Student: The target is a STAS/SEC14 domain-containing protein from unclassified Geobacteraceae.

Target sequence: MERSQFIVHKGKEIYQLDCRTCQPEDYLPIINECAKIVQARPKKSVRTLTIAGGGRFDKETISGLMHLTRDNEPYVIKSAVVGISGLQKIALQTVAAFSKREFRLFDDLEQAKDYLVTD

Starting minibinder: SLEIEKDGDTIFLKATAESEEEFEEIKDIFEPFAKAAAKEGKRVKAIGRLNEDDEEYVEYENYDEN

Backbone model:
Amino acid sequence: MERSQFIVHKGKEIYQLDCRTCQPEDYLPIINECAKIVQARPKKSVRTLTIAGGGRFDKETISGLMHLTRDNEPYVIKSAVVGISGLQKIALQTVAAFSKREFRLFDDLEQAKDYLVTD
Amino acid sequence: SLEIEKDGDTIFLKATAESEEEFEEIKDIFEPFAKAAAKEGKRVKAIGRLNEDDEEYVEYENYDEN
């Protein structure tokens, strides 16, 4: 399954990252690909959608996400996360606090997509 | 849930755990944040509750005091 892709919603691109069921060893390739794709775009041009749920993470994963999120900050204009709860939510809040990024949380995928394309 | 407070160069992280296993996992979540913050000259104090009736304070020290 392709975890990283651009989708089009109501005429605007969204970078979708599907992190469902990721184990700690799955994150490093995802982080590296995300950095490459996002940082190749014009600054303040990327809308990100992260789909979460299941899986596990460790200290190395959190550290990688903290640095990825900070490095991507100049390129991202809006971010939404779907399906995050429990410990994953605490990890996201920690990652967000390390960076200047804001992540809006949703339970519904369509609501998240609508948020991302509304200026 | 996580509460974050800043007081000067100190950052307070407060979370409630519902089990000893969750408590250990929350500490593992905070450690990378605390390590990175220390390199930026900040100190992190984490406050964990195992239950609403218990509070256990964990102070993160700088890992590399050279």
């Amino acid at each position: 399954m392709e975890r990283s892709q651009f989708i089009v919603h109501k005429g605007k691109e969204i970078y979708q990252l599907d992190c469902r069921t990721c184990q700690p060893e799955d994150y490093l390739p995802i982080i590296n690909e995300c950095a490459k794709i996002v940082q190749a775009r014009p600054k303040k041009s990327v809308r990100t959608l992260t789909i979460a749920g299941g899986g596990r993470f460790d200290k190395e994963t959190i550290s990688g996400l903290m640095h990825l999120t900070r490095d991507n900050e100049p390129y991202v204009i809006k971010s939404a996360v779907v399906g995050i709860s429990g410990l994953q939510k605490i990890a996201l809040q920690t990652v967000a606090a390390f960076s200047k990024r804001e992540f809006r949380l949703f339970d519904d995928l369509e609501q998240a997509k609508d948020y991302l394309v509304t200026d | 849930s996580l509460e974050i407070e800043k007081d000067g160069d100190t950052i307070f992280l407060k979370a409630t755990a519902e089990s000893e296993e969750e408590f250990e996992e929350i500490k593992d979540i905070f450690e990378p944040f605390a390590k990175a913050a220390a390199k930026e000259g900040k100190r992190v104090k984490a406050i964990g509750r195992l239950n609403e009736d218990d509070e256990e304070y964990v102070e993160y020290e700088n890992y590399d005091e050279n």

All structures and binding changes here come from a model's predictions, not from measurements.

What happens to a mutant of the binder carrying Pro32Val and Ala36Asp?

Tutor: It underperforms in silico, and the model cannot place it confidently on the target. In the starting binder's first helix, Pro32 rests against the target's Lys59, Ile62 and Ser63, and Ala36 against its Phe98. A charged aspartate may suit that aromatic neighbor poorly, but either substitution could be responsible.

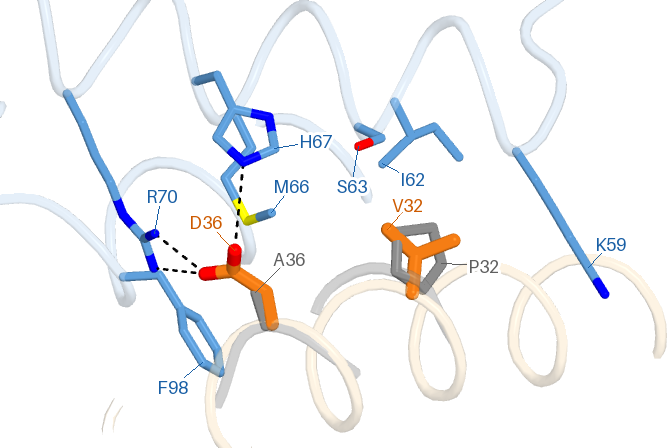
Pro32Val and Ala36Asp near target Lys59, Ile62, Ser63 and Phe98, with old side chains in gray, new ones in orange and target residues in blue. Each close-up shows one of several predicted models, with close polar atoms joined by dashes; only those that persist from model to model count as bonds in the text.

Student: What about Ile4Pro with Glu31Ser?

Tutor: The pair is expected to hurt, and no reliable complex emerges. Ile4, in the binder's first strand, grazes target Gln93 and Ala97, while helical Glu31 forms a salt bridge with target Lys59. Proline could disrupt the strand, and serine has no charge to sustain the bridge.

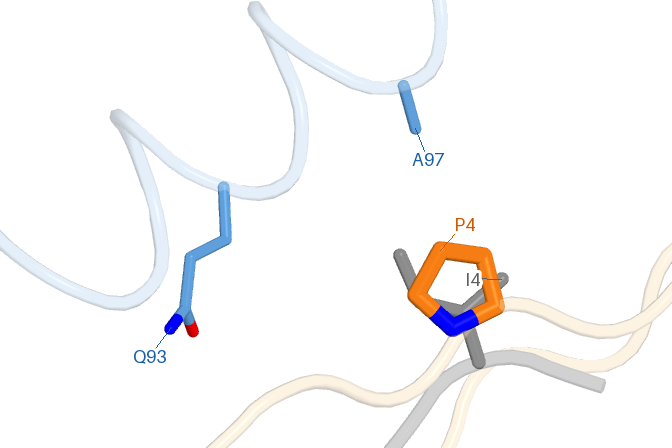
Ile4Pro beside target Gln93 and Ala97.

Student: And Asp28Gly with Glu40Leu?

Tutor: That is predicted to be very harmful, leaving the binding mode uncertain. Both original helix residues form salt bridges, Asp28 with target Lys59 and Glu40 with target Arg70. Neither replacement can do so, and glycine may also loosen the helix.

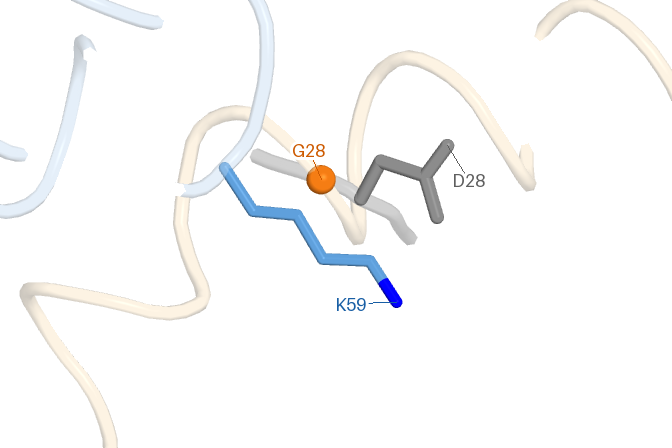
Asp28Gly near target Lys59, with the mutant laid onto the earlier design's pose.

Student: How does Glu25Met with Pro32Ser fare?

Tutor: It underperforms badly in silico, with no trustworthy placement. Glu25, early in the helix, lies against target Leu87, which methionine could plausibly do too. Polar serine may be a poor substitute for the proline ring beside target Ile62, though the two effects cannot be separated.

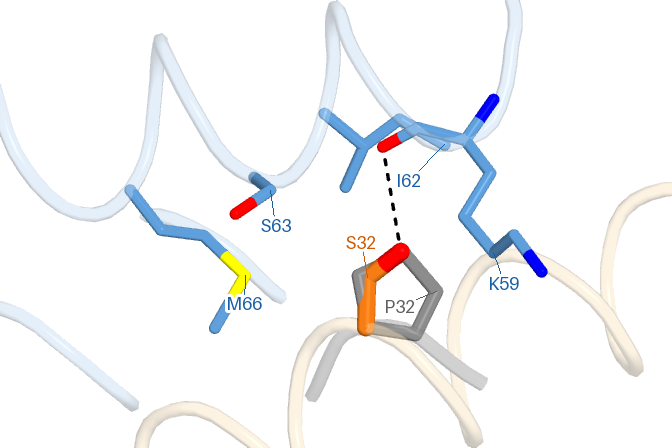
Pro32Ser among target Lys59, Ile62, Ser63 and Met66.

Student: Suppose Pro32Val is paired with Glu31Met?

Tutor: This is expected to hurt considerably, and the model again settles on no clear arrangement. Methionine removes a charge that pairs with target Lys59. Valine stays nonpolar, but its branched shape may fit the proline's place less well.

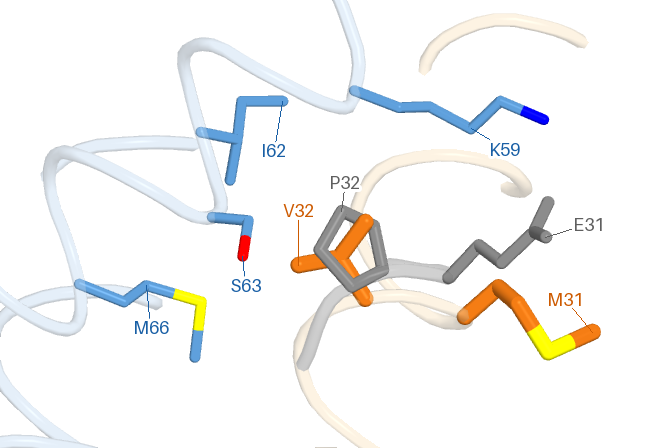
Pro32Val and Glu31Met near target Lys59, Ile62, Ser63 and Met66.

Student: What do Glu22Asp and Pro32Gln do?

Tutor: Together they are predicted to be very harmful, with no dependable pose. Aspartate shortens a helix side chain that reaches target Leu87, and glutamine puts a long polar group near target Ile62. Every mutant lacking Pro32 has lost ground, which suggests that its compact ring matters, although each carries a second substitution.

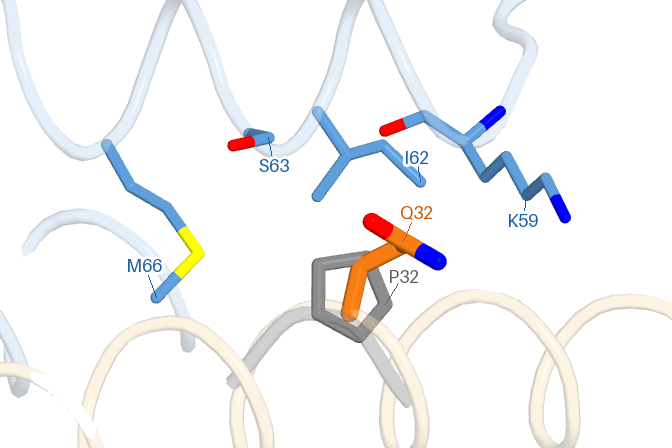
Pro32Gln among target Lys59, Ile62, Ser63 and Met66.

Student: And Phe33Ile alone?

Tutor: It underperforms by a wide margin in silico, and its position on the target is unresolved. The binder's Phe33 reaches from the helix to target Thr94, Ala97 and Phe98. Isoleucine is also hydrophobic, so I infer that this patch needs the size or flat face of the ring.

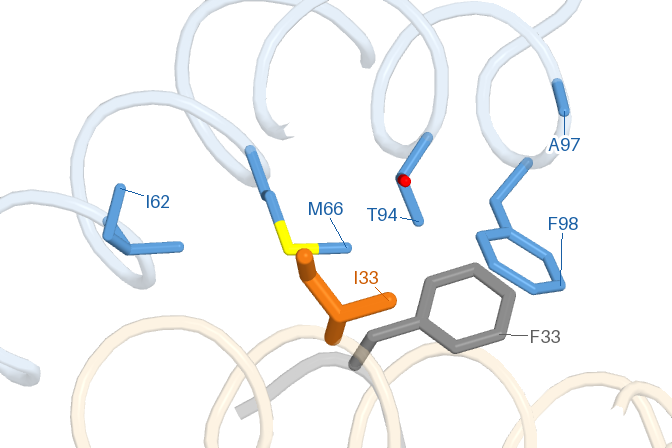
Phe33Ile near target Thr94, Ala97 and Phe98.

Student: What about Ser19Thr with Glu25Gln?

Tutor: This mutant outperforms the starting binder in silico and becomes the working design. Position 19, in a loop, has no lasting target contact either way. Gln25 lies against target Leu87 as glutamate did, and a neutral amide may be easier to tolerate beside leucine. Elsewhere, binder Leu2 gains contact with target Thr94, while Glu22 leaves target Leu87 and Asp28 loses its salt bridge. Neither substitution can take sole credit.

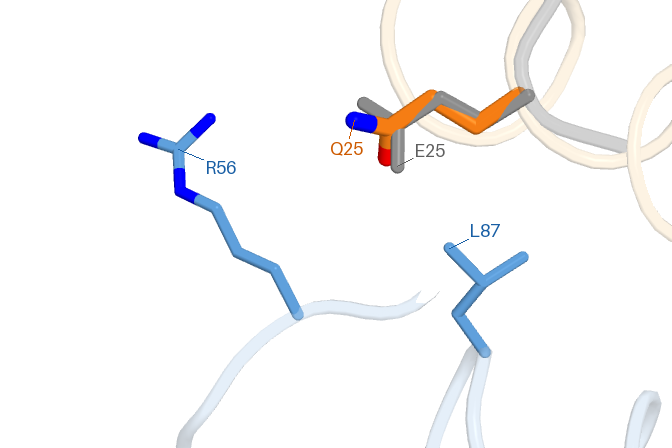
Glu25Gln near target Arg56 and Leu87.

Student: What if Ala37Asn and Lys45Ile are added to that?

Tutor: They are expected to help, and both join the working design. Helical Asn37 just brushes target Phe98, where alanine made no steady contact. Position 45, in the third strand, stays off the interface, and binder Leu2 loses its contact with target Thr94. These contacts hardly explain the gain, though isoleucine's preference for strands might steady the fold.

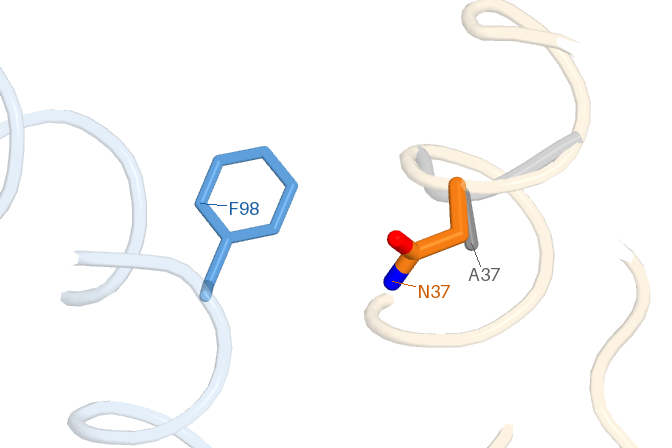
Ala37Asn beside target Phe98.

Student: And Ala15Gln?

Tutor: It is predicted to be helpful and is carried forward too. Neither residue at this second-strand position holds a steady target contact, so the effect is probably indirect. Binder Leu2 trades packing against target Gln93 for a backbone hydrogen bond to it, Ile4 gains contact with target Thr94 as Ile29 loses it, and Asp28 recovers its salt bridge with target Lys59.

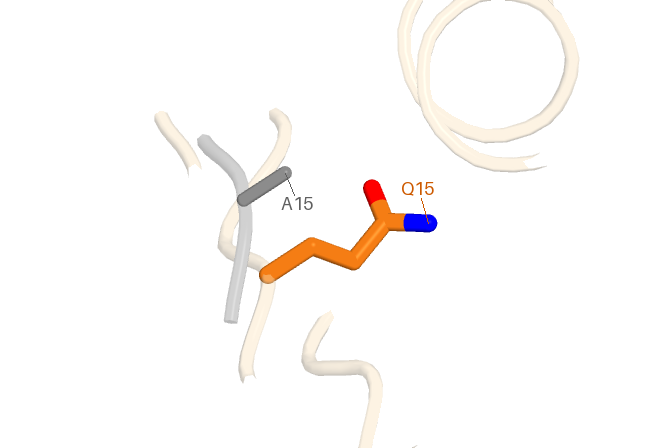
Ala15Gln, with no target residue close enough to be drawn.

Student: How does Leu2His compare with the working design?

Tutor: It underperforms in silico. Leu2, in the first strand, lies against target Ile90 alongside its backbone bond to Gln93. Histidine touches both and still hydrogen bonds to Gln93, but binder Ile4 loses contact with that residue. The more polar ring may be a poorer partner for Ile90.

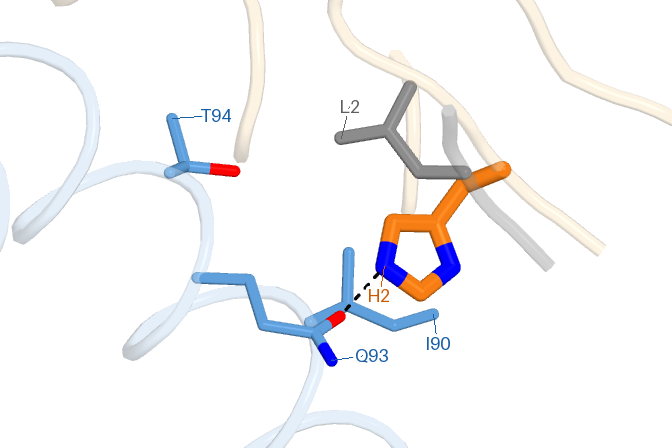
Leu2His near target Ile90, Gln93 and Thr94.

Student: What does Ala36Leu do?

Tutor: It is expected to hurt a great deal. Leucine keeps alanine's contact with target Phe98 and also reaches target Met66 and His67, while binder Ile4 comes away from target Gln93. The added bulk may prop the helix out of position, so more contact need not mean a better fit. With the earlier aspartate mutant, this points toward a small nonpolar residue here.

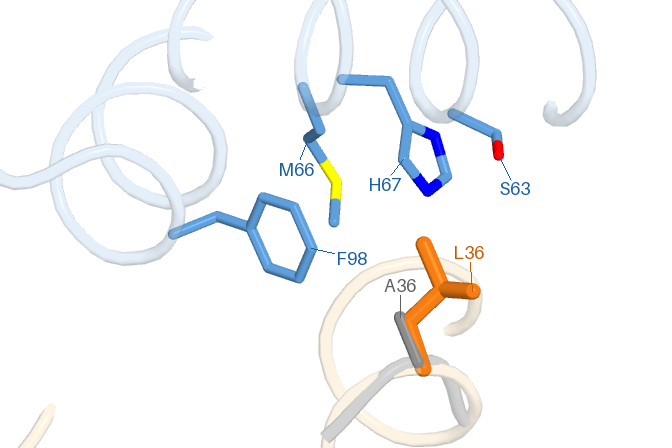
Ala36Leu among target Ser63, Met66, His67 and Phe98.

Student: And Asp28Glu with Glu40Leu?

Tutor: The combination is predicted to be very harmful. Glu28 still touches target Lys59 but forms no salt bridge, despite keeping its charge. Leu40 only skims target Arg70 and Phe98, so that bridge goes too. Binder Phe30 gains contact with target Ile90 and Thr94, Leu2 moves from Ile90 to Gln93, and Ile4 leaves Gln93 and Thr94. Both Glu40Leu mutants suggest that salt bridges matter, but both also alter Asp28.

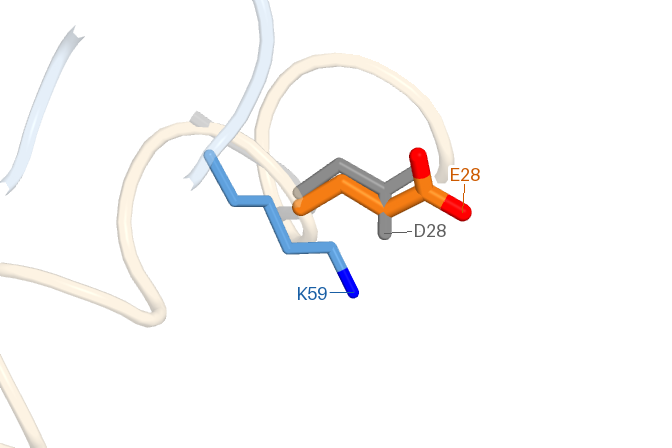
Asp28Glu beside target Lys59.

Student: What about Ile29Gln?

Tutor: It falls far short of the working design in silico, and the model finds no convincing way to seat it. Ile29 projects from the helix into a hydrophobic pocket formed by target Phe57, Ile62, Leu87, Ile90 and Ala91. Burying a polar amide there is probably costly.

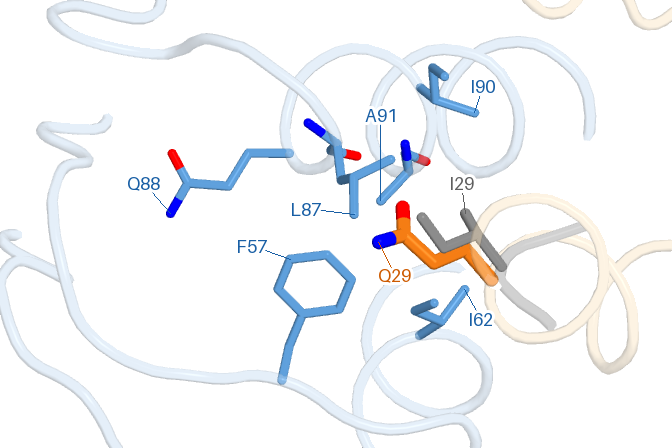
Ile29Gln among target Phe57, Ile62, Leu87, Ile90 and Ala91, with the mutant laid onto the earlier design's pose.

Student: How do Ile4Thr and Lys6Glu fare?

Tutor: They are expected to hurt severely. In the first strand, Ile4 covers target Gln93, Thr94 and Ala97, whereas the smaller, more polar threonine scarcely reaches Ala97. Glu6 replaces lysine's hydrogen bond to the Ala97 backbone with a salt bridge to target Lys100. Binder Leu2 also shifts from target Ile90 to Gln93, and Gln15 meets Ile90. The new contacts apparently cannot make up for the lost ones.

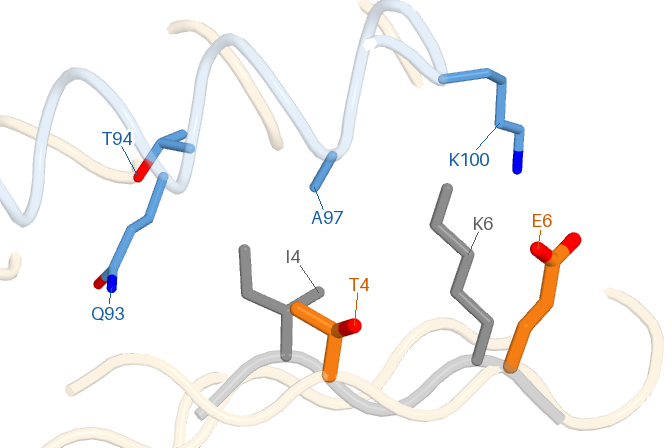
Ile4Thr and Lys6Glu near target Gln93, Thr94, Ala97 and Lys100.

Student: And Ser1Tyr with Leu2Ala?

Tutor: This mutant underperforms in silico. At the start of the strand, Ser1 lightly touches target Ile90, while tyrosine finds no steady partner. Ala2 keeps both the Ile90 contact and the backbone bond to target Gln93, and binder Phe30 gains contact with target Thr94. The contacts explain little, although alanine, like histidine, may offer Ile90 less hydrophobic surface than leucine does.

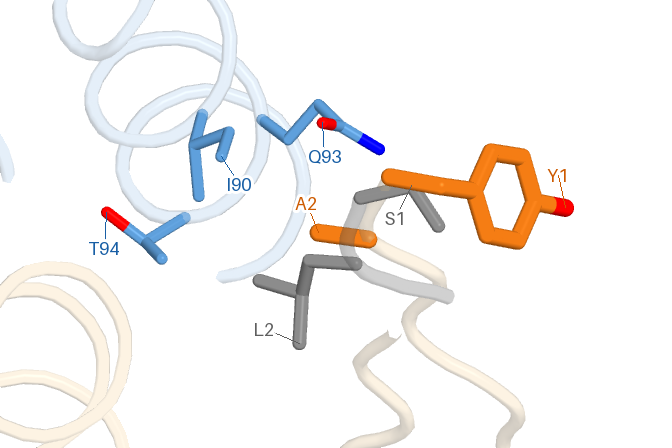
Leu2Ala and Ser1Tyr near target Ile90, Gln93 and Thr94.

Student: Which design comes out best overall?

Tutor: The one carrying Ala15Gln, Ser19Thr, Glu25Gln, Ala37Asn and Lys45Ile. It far outperforms the starting binder in silico, and its interface is confidently predicted.

Final sequence: SLEIEKDGDTIFLKQTAETEEEFEQIKDIFEPFAKANAKEGKRVIAIGRLNEDDEEYVEYENYDEN

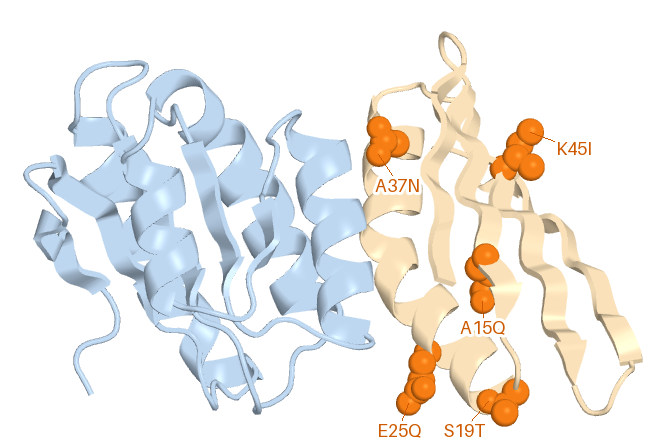
The whole final complex, with the target in pale blue, the binder in pale orange and side chains that differ from the start as orange spheres.

Student: So what does this target want from a binder?

Tutor: The predictions favor a helix with a closely fitted nonpolar face. Binder Ile29 fills the hydrophobic pocket, aromatic Phe33 covers target Thr94, Ala97 and Phe98, and a small residue at 36 leaves room beside Phe98. Compact Pro32 also seems worth keeping against target Ile62, with Ile26 against target Ile90.

Around that face, they favor acidic Asp28 and Glu31 toward target Lys59, Glu40 toward target Arg70, and perhaps neutral Gln25 beside target Leu87. On the binder's first strand, hydrophobic Leu2 and Ile4 lie along the target helix from Ile90 to Ala97, while Lys6 bonds to its backbone. Much of this rests on paired substitutions, so individual roles are less certain.

The predictions argue against a polar residue at 29, losing the ring at 33, adding bulk at 36 and giving up the helix's salt bridges. The modelled gains come from leaving that core intact and changing positions at its edge or away from the target.